Mutating a minibinder against a SnoaL-like protein

The target is a SnoaL-like domain-containing protein from Pseudomonadaceae.

Target sequence: MSQALEQLQARLARLEGEASVRRLMARYMDLCDVPRDSLALQSELAELFTEDAVWEGLGARAEQSFGRHQGREAVAAFVAGYLPPAEHFALNLHFIGSESIAVEEGGEKASGQWLMQQVSTYTDGRSELFGTRLNLDFRRVGEAWQISHFRTRRLLAMPLGALAEGKA

Starting binder sequence: GEKTTIKIGDVELTVERKYDDGYYDDEDSDYYVYQVTAEKDGIPLVRRYRIPKKEVNPDKLAERRNAVYEEYVNR

Predicted complex (target, then binder):
């Protein structure tokens, strides 16, 4: 009886971990979307990451453009640097899917993989479509789940054309 | 690319040209991407600016740098 209860509690913790990771990813993407009804604060982004977190772009151009950032504060500053009042995106929408989340035995670590479509319009009026592979690691710290490693690999970058009949 | 660092008071400010990760190569793009970083005692503030190549000059970059400084000290 107590072994059965322990097994049920472990199963519940694993499922709760998966749900928490899913909510964490949705929160991250929401904070990164442009525009938002309220400005995302750098501190709100920082709270999503472990103290020792790493955020990096993978692949030749992403390594040069994004680079690798280590530590909660550096990661949060880098990500927030794309957001208003910066003059970079006028629109930046993130759509993630093809989700695979795995919580490790013990319920203290997890990993996840997504494909992401991103639709961006820059402050100069040009628009692009991006396809991206995301691979993340997560750690439970106290009662909260946080991102410990964020890996983004650009798969596709494509300009978007006009949709109107010759008028902007 | 280009990187310039100065101090205003005890705040270090860096202006650096970054490679763009979009569809166009830097050479085919009409824009540069500049990253401005303000830092004091380990907590940075970063802002990115897309600036048309034809509009880049020292005064324009200084305006962006000074705006980041003002944001940093008023945060």
């Amino acid at each position: 009886m107590s072994q059965a209860l322990e097994q049920l509690q472990a199963r519940l913790a694993r499922l709760e971990g998966e749900a928490s990771v899913r909510r964490l990813m949705a929160r991250y993407m929401d904070l990164c979307d442009v525009p938002r009804d309220s400005l995302a604060l750098q501190s709100e982004l920082a709270e999503l990451f472990t103290e020792d977190a790493v955020w990096e772009g993978l692949g030749a151009r992403a390594e040069q453009s994004f680079g690798r950032h280590q530590g909660r504060e550096a990661v949060a500053a880098f990500v927030a640097g794309y957001l208003p009042p910066a003059e970079h995106f006028a629109l930046n929408l993130h759509f993630i899917g093809s989700e695979s989340i795995a919580v490790e035995e013990g319920g203290e670590k997890a990993s996840g993989q997504w494909l992401m479509q991103q639709v961006s319009t820059y402050t100069d009026g040009r628009s692009e479509l991006f396809g991206t592979r995301l691979n993340l690691d997560f750690r439970r710290v106290g009662e909260a789940w946080q991102i410990s490693h964020f890996r983004t690999r650009r798969l596709l970058a494509m300009p978007l054309g006009a949709l109107a009949e010759g008028k902007a | 690319g280009e990187k310039t660092t100065i101090k205003i008071g005890d705040v270090e400010l860096t202006v650096e040209r970054k490679y763009d990760d979009g569809y166009y190569d830097d050479e085919d793009s009409d824009y540069y991407v500049y990253q401005v970083t303000a830092e004091k005692d380990g907590i940075p503030l970063v802002r990115r600016y897309r600036i048309p190549k034809k509009e880049v000059n020292p005064d324009k970059l200084a305006e962006r740098r000074n705006a980041v400084y003002e944001e940093y000290v008023n945060r």

All structures and binding outcomes described here are computed predictions, not measurements.

1. Could T37R and R48I cost the binder some of its grip on the target? No, the predicted grip tightens, and this variant becomes the running best. On the binder's fourth strand, Arg48 hydrogen-bonds to the target's Ser65 and Tyr82. Ile48 gives up those bonds and rests against the target's Phe78, Gly81 and Tyr82, keeping the backbone pairing with Gly81. A branched hydrocarbon probably suits this aromatic patch better than a charged side chain. Binder position 37 makes no lasting target contact before or after, though its contribution cannot be separated out.

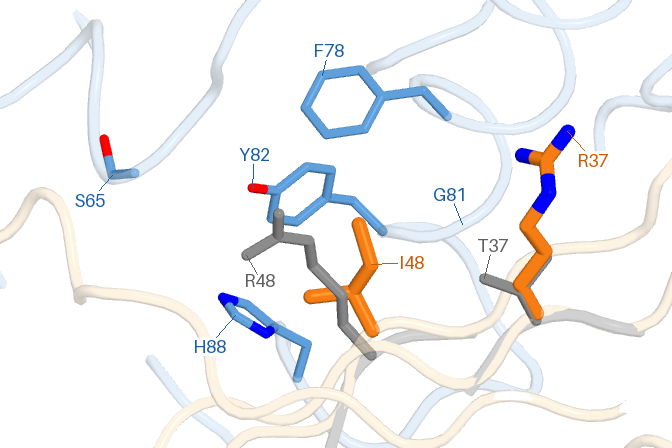
R48I and T37R, with old side chains in gray, new ones in orange, and target residues including Phe78, Gly81 and Tyr82 in blue. Throughout, dashed lines are the polar contacts of just the one model drawn; some don't hold up in repeat predictions, and the text doesn't count them.

2. Do G22Y and R47K damage binding? They do; predicted binding suffers, and neither is kept. In the binder's loop, Gly22 makes a backbone hydrogen bond to the target's Arg61. Tyr22 instead reaches among the target's Phe66, Tyr82, Phe89, Tyr122 and Phe130, while its neighbor Tyr23 leaves the target's Ala157 and Pro159. Binder Lys47 retains arginine's contact with the target's Ala86 but loses Pro85. The new aromatic contacts apparently fail to repay these disruptions.

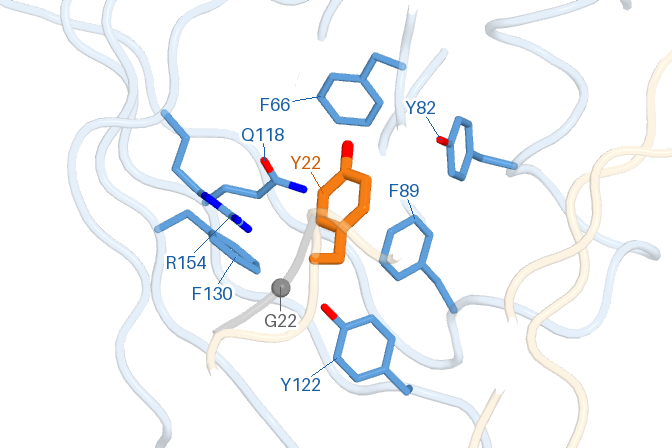
G22Y with target residues including Phe66, Tyr82, Tyr122 and Phe130.

3. Is I48R with R50Y worth making? Probably not; binding is predicted to fall sharply, so the running best stands. Restoring the binder's Arg48 sacrifices contact with the target's Phe78. Binder Arg50 pairs backbones with the target's Glu87, lies against His88 and Tyr122, and forms a salt bridge with Asp124, whereas Tyr50 keeps only His88. Both mutations remove contacts from the same strand, and either could contribute to the fall.

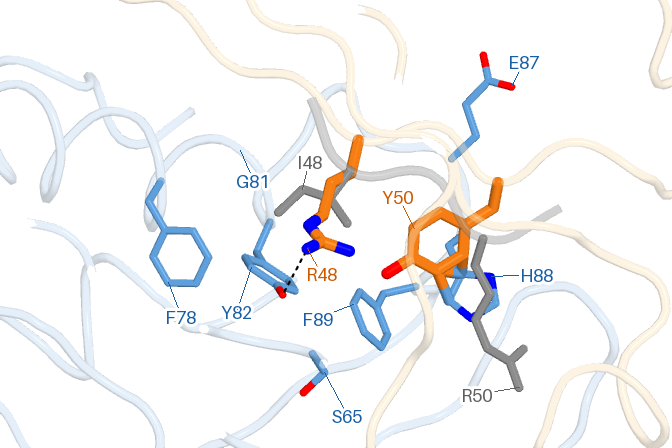
I48R and R50Y with target residues including Phe78, Tyr82, Glu87 and His88.

4. Are Y23N and R47Y likely to harm binding? Yes, they are predicted to be harmful and are set aside. The binder's Tyr23 leans on the target's Ala157 and Pro159 and makes a backbone hydrogen bond to Glu128. The smaller, polar Asn23 only grazes the surface. Binder Tyr47 covers the target's Pro85 and Ala86 as arginine does, which makes the missing ring at 23 the likelier cause.

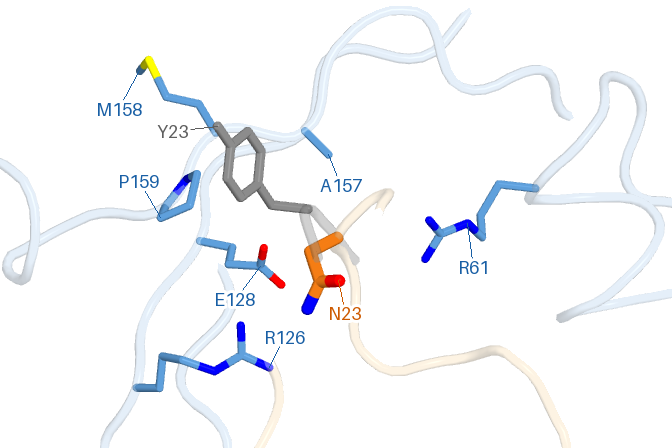
Y23N with target residues including Glu128, Ala157 and Pro159.

5. Should D21S with Y49K be considered a gain-of-binding variant? No, it loses binding in the model and is dropped. The binder's Asp21 forms a salt bridge with the target's Arg154 and contacts Ser65 and Phe66, none of which the uncharged Ser21 maintains. Replacing binder Tyr49 with lysine adds a salt bridge to the target's Glu87 but loses Ala86. One new charge pair seems insufficient to offset these losses.

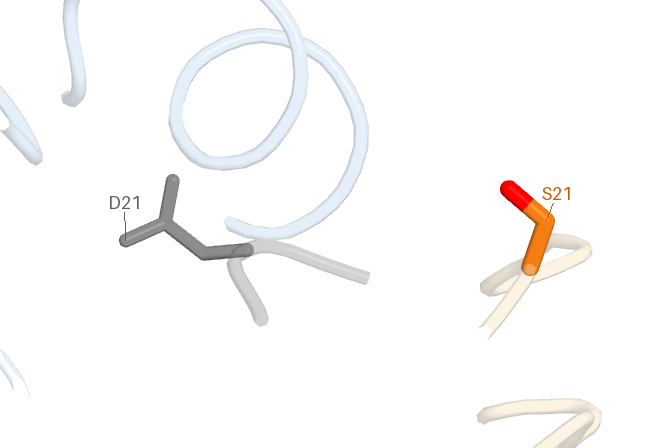
D21S, with the old binder laid onto the new pose and no target residue near enough to draw.

6. What do I51V and Y72L do to affinity for the target? They raise predicted affinity, and both join the running best. Each shrinks a binder side chain, at 51 on the fourth strand and at 72 in the helix, and neither position holds a steady target contact before or after. Elsewhere, binder Tyr31 gains a hydrogen bond to target Arg126, while binder Arg50 loses its salt bridge to target Asp124. The contacts do not clearly explain the gain.

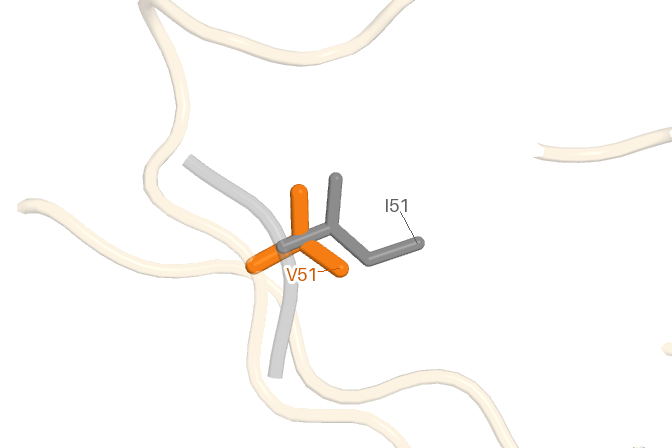
I51V, with no target residue near enough to draw.

7. Could I48S and E71W loosen the binder's grip? Yes, the modelled grip loosens greatly, and the running best is unchanged. Binder Ser48 preserves isoleucine's backbone hydrogen bonds and still meets the target's Tyr82, but no longer fits against Phe78 and Gly81. In the binder's helix, Glu71 only brushes the target's Pro85, and Trp71 finds no stable partner. The likely problem is that a small, polar serine leaves the aromatic patch poorly covered.

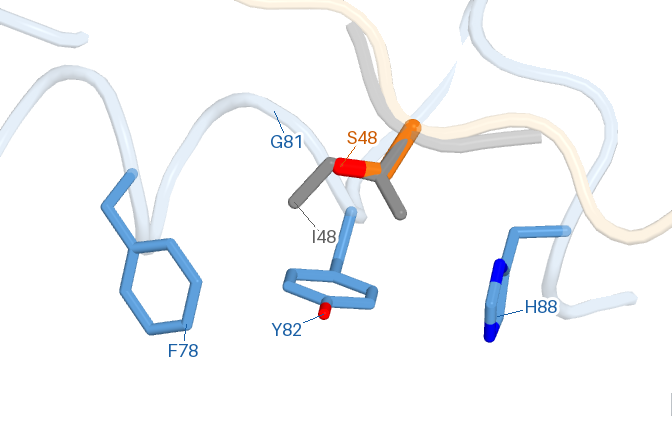
I48S with the target's Phe78, Gly81, Tyr82 and His88.

8. Does combining G22Y with K40S damage binding? It does; computed binding suffers badly, and the pair is discarded. Binder Tyr22 loses glycine's backbone hydrogen bond to the target's Arg61 and this time merely skims Phe66. The binder's Asp20 also loses its bond to that arginine. Since binder position 40 has no regular target contact as lysine or serine, suspicion falls on the loop, which may need glycine's small size or backbone freedom.

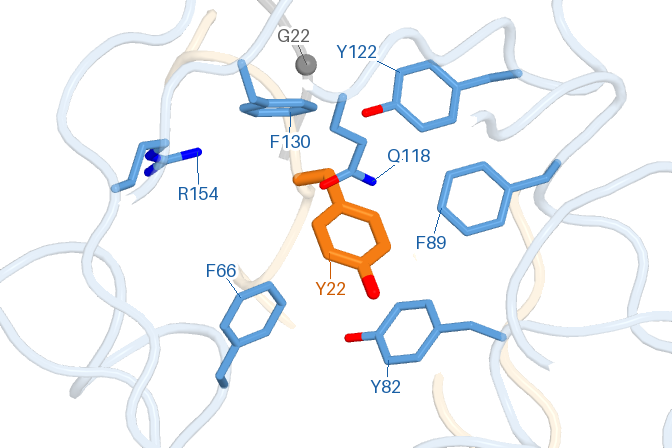
G22Y, with the old binder laid onto the new pose and target residues including Phe66, Tyr82 and Tyr122.

9. Are K18R and Y19W worth making? Not for binding; little change is expected, and neither is kept. On the binder's second strand, Lys18 scarcely reaches the target's Ser65, whereas Arg18 rests against it and hydrogen-bonds to its backbone. Meanwhile, binder Trp19 loses tyrosine's contacts with the target's Gln64 and Ser65. Gain and loss may cancel, or this part of the interface may matter little.

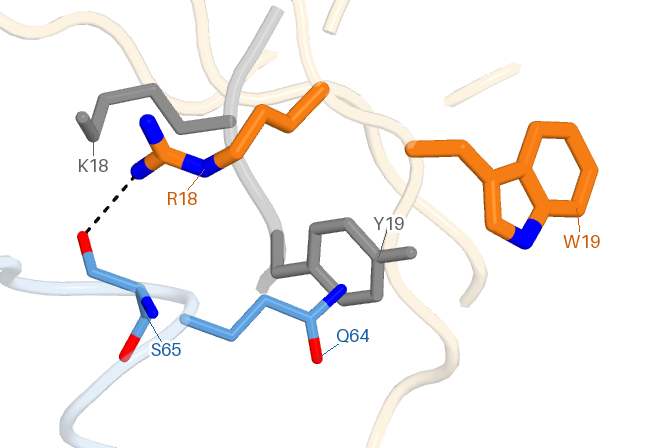
K18R and Y19W with the target's Gln64 and Ser65.

10. Are G22D and R50G likely to be harmful? Yes, the predicted harm is large, so the running best stays. Binder Asp22 loses glycine's hydrogen bond to the target's Arg61 and forms no salt bridge, despite the arginines nearby. Binder Gly50 makes a backbone hydrogen bond to the target's His88, but lacks arginine's pairing with Glu87 and its fit against His88 and Tyr122. Both loop and strand plausibly suffer.

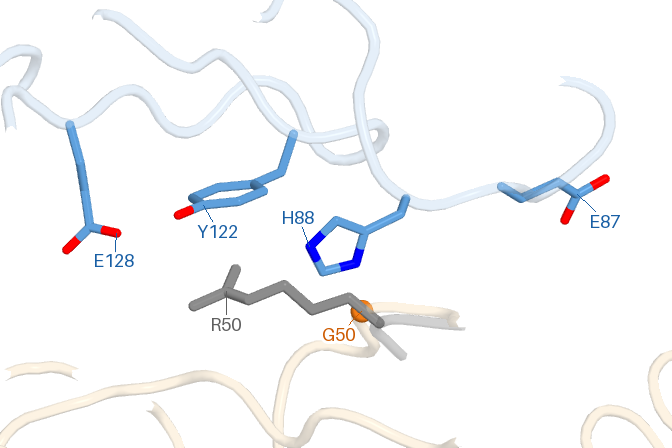
R50G with the target's Glu87, His88, Tyr122 and Glu128.

11. Does R47Q with I48R count as a gain-of-binding variant? No, it shows a large predicted loss and is not retained. Binder Gln47 keeps arginine's contact with the target's Ala86 but releases Pro85. Binder Arg48 hydrogen-bonds to the target's Tyr82 yet again loses isoleucine's contact with Phe78. Although never changed alone, position 48 consistently appears to favor nonpolar packing over an extra hydrogen bond.

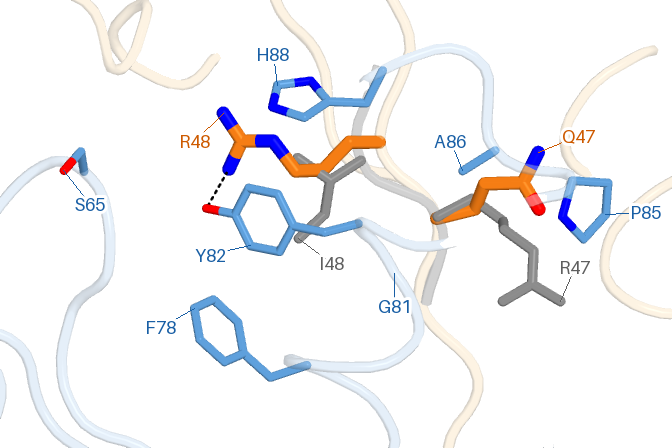
I48R and R47Q with target residues including Phe78, Tyr82, Pro85 and Ala86.

12. What do G22L and V46M do to affinity? They lower it steeply in the prediction, and both are dropped. Binder Leu22 loses glycine's bond to the target's Arg61 without finding another partner. On the fourth strand, binder Val46 sits against the target's Ala77, Phe78 and Gly81, while Met46 trades Ala77 for Tyr82. The binder also shifts on the target, perhaps to accommodate the added bulk at either position.

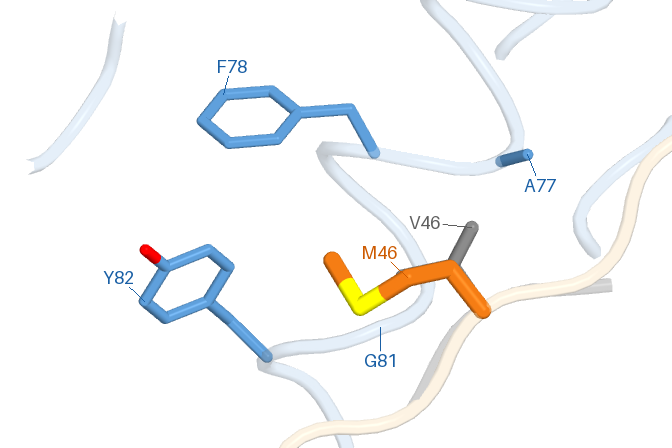
V46M with the target's Ala77, Phe78, Gly81 and Tyr82.

13. Could L45M and R50Q cost the binder some grip? Yes, the predicted grip loosens, and the running best holds. Binder position 45 has only glancing contact as leucine or methionine. Binder Gln50 preserves the backbone pairing with the target's Glu87 but no longer lies against His88 and Tyr122. Arginine's length and flat, charged tip often suit aromatic neighbors, which may be why glutamine falls short here.

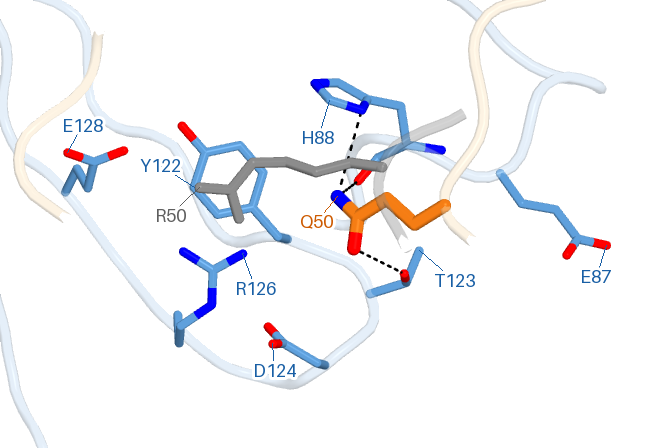
R50Q with target residues including Glu87, His88, Tyr122 and Asp124.

14. Do K18T and K60N damage binding? They don't; modelled binding is about the same, and the running best is kept as it is. Binder Thr18, like lysine, only brushes the surface around the target's Ser65. In the binder's helix, Asn60 gives up lysine's faint contact with the target's Glu87. Neither lysine is much engaged in this design, which fits the neutral result.

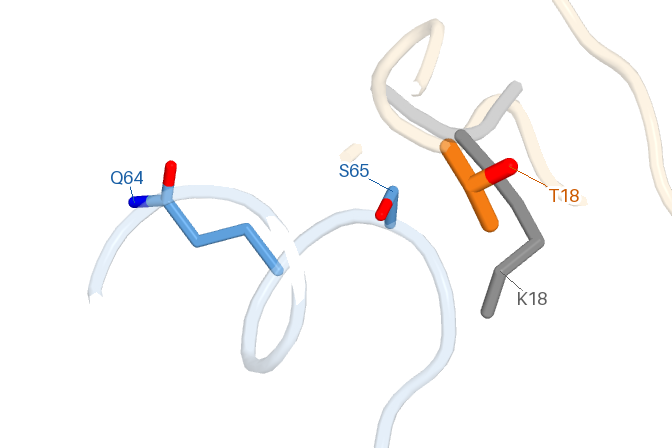
K18T with the target's Gln64 and Ser65.

15. Would Y19S with V46W be worthwhile? Probably not; binding is predicted to fall, and the pair is left behind. Binder Ser19 loses tyrosine's contacts with the target's Gln64 and Ser65, although variant 9 tolerates a similar loss. Binder Trp46 keeps valine's contacts with the target's Ala77 and Phe78, but leaves Gly81 and reaches His69. Its large ring system may fit this helix face awkwardly. Binder Asp30 also loses a salt bridge to target Arg126.

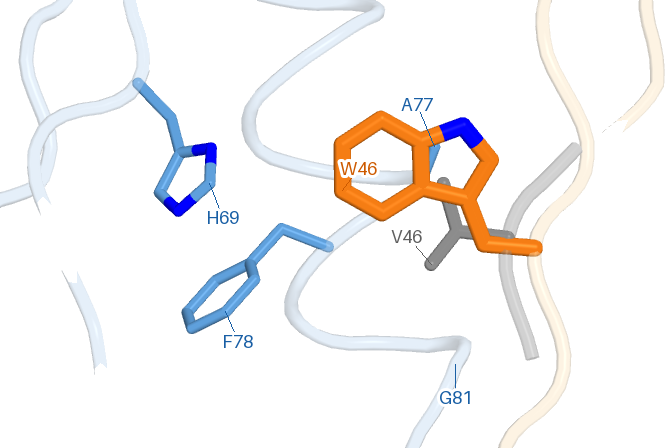
V46W with the target's His69, Ala77, Phe78 and Gly81.

16. Are V46L and Y49H likely to harm binding? No, they are predicted to help, and both enter the running best. Binder Leu46 loses valine's contact with the target's Gly81 but stays on the nonpolar Ala77 and Phe78. Binder His49 retains tyrosine's contacts with the target's Ala86 and Glu87 and adds a hydrogen bond to the Glu87 backbone. The binder's Asp20 and Asp21 also gain salt bridges to the target's Arg61. These polar interactions may explain the gain, but neither mutation can take sole credit.

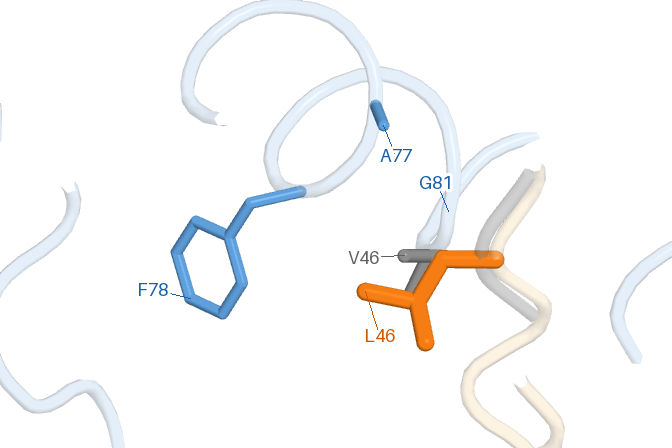
V46L with the target's Ala77, Phe78 and Gly81.

17. On this running best, should G22Y with R47K be considered a gain-of-binding variant? No, predicted binding drops heavily, and neither is adopted. Beforehand, binder Gly22 bonds to target Arg61, and binder Arg47 lies across target Pro85 and Ala86. Afterward, the binder cannot be placed reliably, so there are no new contacts to interpret. The direction agrees with variant 2.

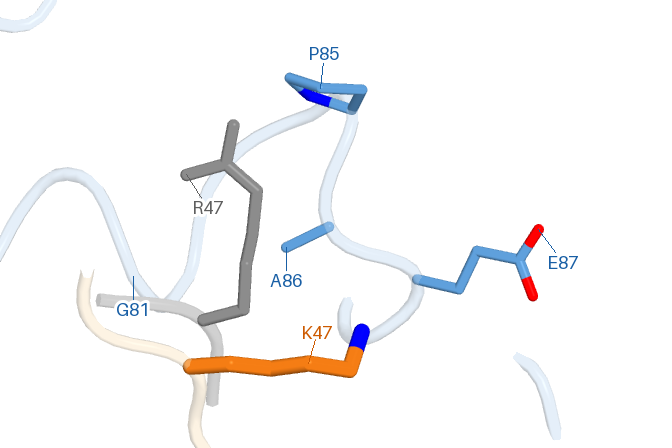
R47K with the target's Gly81, Pro85, Ala86 and Glu87.

18. What do L45E and R64H do to affinity? They greatly lower predicted affinity, leaving the running best in place. Binder Leu45 only grazes the target's Gln42, while Arg64 in the binder's helix forms a salt bridge with the target's Glu87. A shorter, mostly neutral histidine might lose that bridge, and glutamate adds a charge to a nonpolar stretch of strand. Both ideas are tentative, because the variant's placement is too uncertain to show contacts.

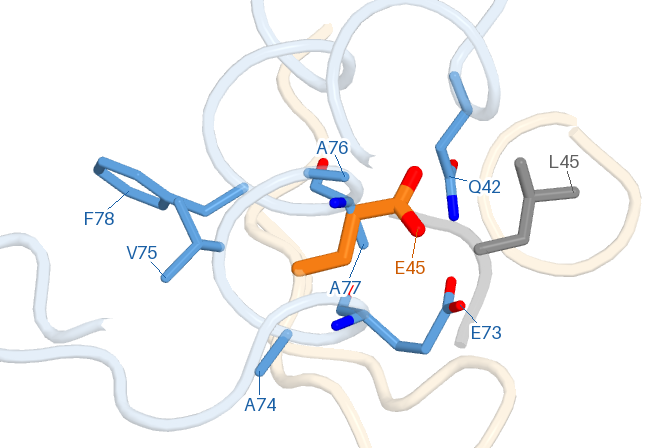
L45E laid onto the earlier design's pose, with target residues including Gln42, Glu73 and Ala77.

The best design overall is variant 16, which carries T37R, V46L, R48I, Y49H, I51V and Y72L. It has a confidently modelled interface and is predicted to bind far better than the starting design.

Final binder sequence: GEKTTIKIGDVELTVERKYDDGYYDDEDSDYYVYQVRAEKDGIPLLRIHRVPKKEVNPDKLAERRNAVYEELVNR

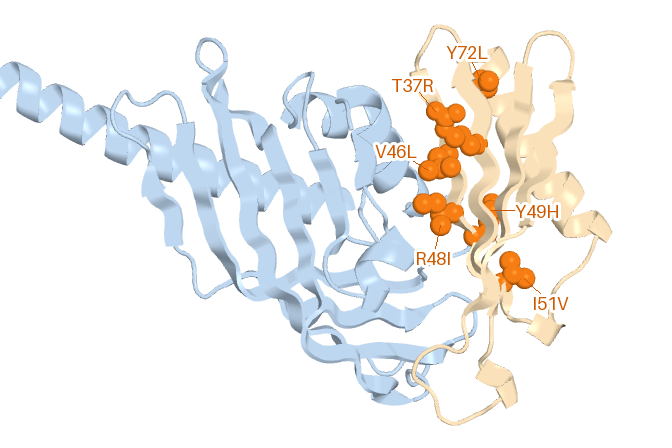
The whole final complex, with the target in pale blue, the binder in pale orange, and side chains that differ from the start as orange spheres.

The predictions favor a binder whose fourth strand pairs its backbone with the target's Gly81 and Glu87 and presents medium-sized, branched nonpolar side chains to the target's helix. Binder Leu46 covers the target's Ala77 and Phe78, and binder Ile48 covers its Phe78, Gly81 and Tyr82. Along the same strand, they favor Arg47 across the target's Pro85 and Ala86, a hydrogen-bonding ring such as His49 beside its Glu87, and the long, positive Arg50 against its His88, Tyr122 and Asp124.

In and beside the binder's loop, the favored arrangement is glycine at 22, acidic residues at 20 and 21 facing the target's Arg61, and aromatic rings at 23 and 24 near its Ala157 and Pro159. From the binder's helix, Lys60 and Arg64 complement the target's Glu87.

Because the mutations come in pairs, each single-position preference is an inference. With that caution, the predictions argue against replacing the binder's Gly22 or Arg50, putting arginine or serine at 48, enlarging 46 to methionine or tryptophan, or giving up the charge at 21 or the ring at 23.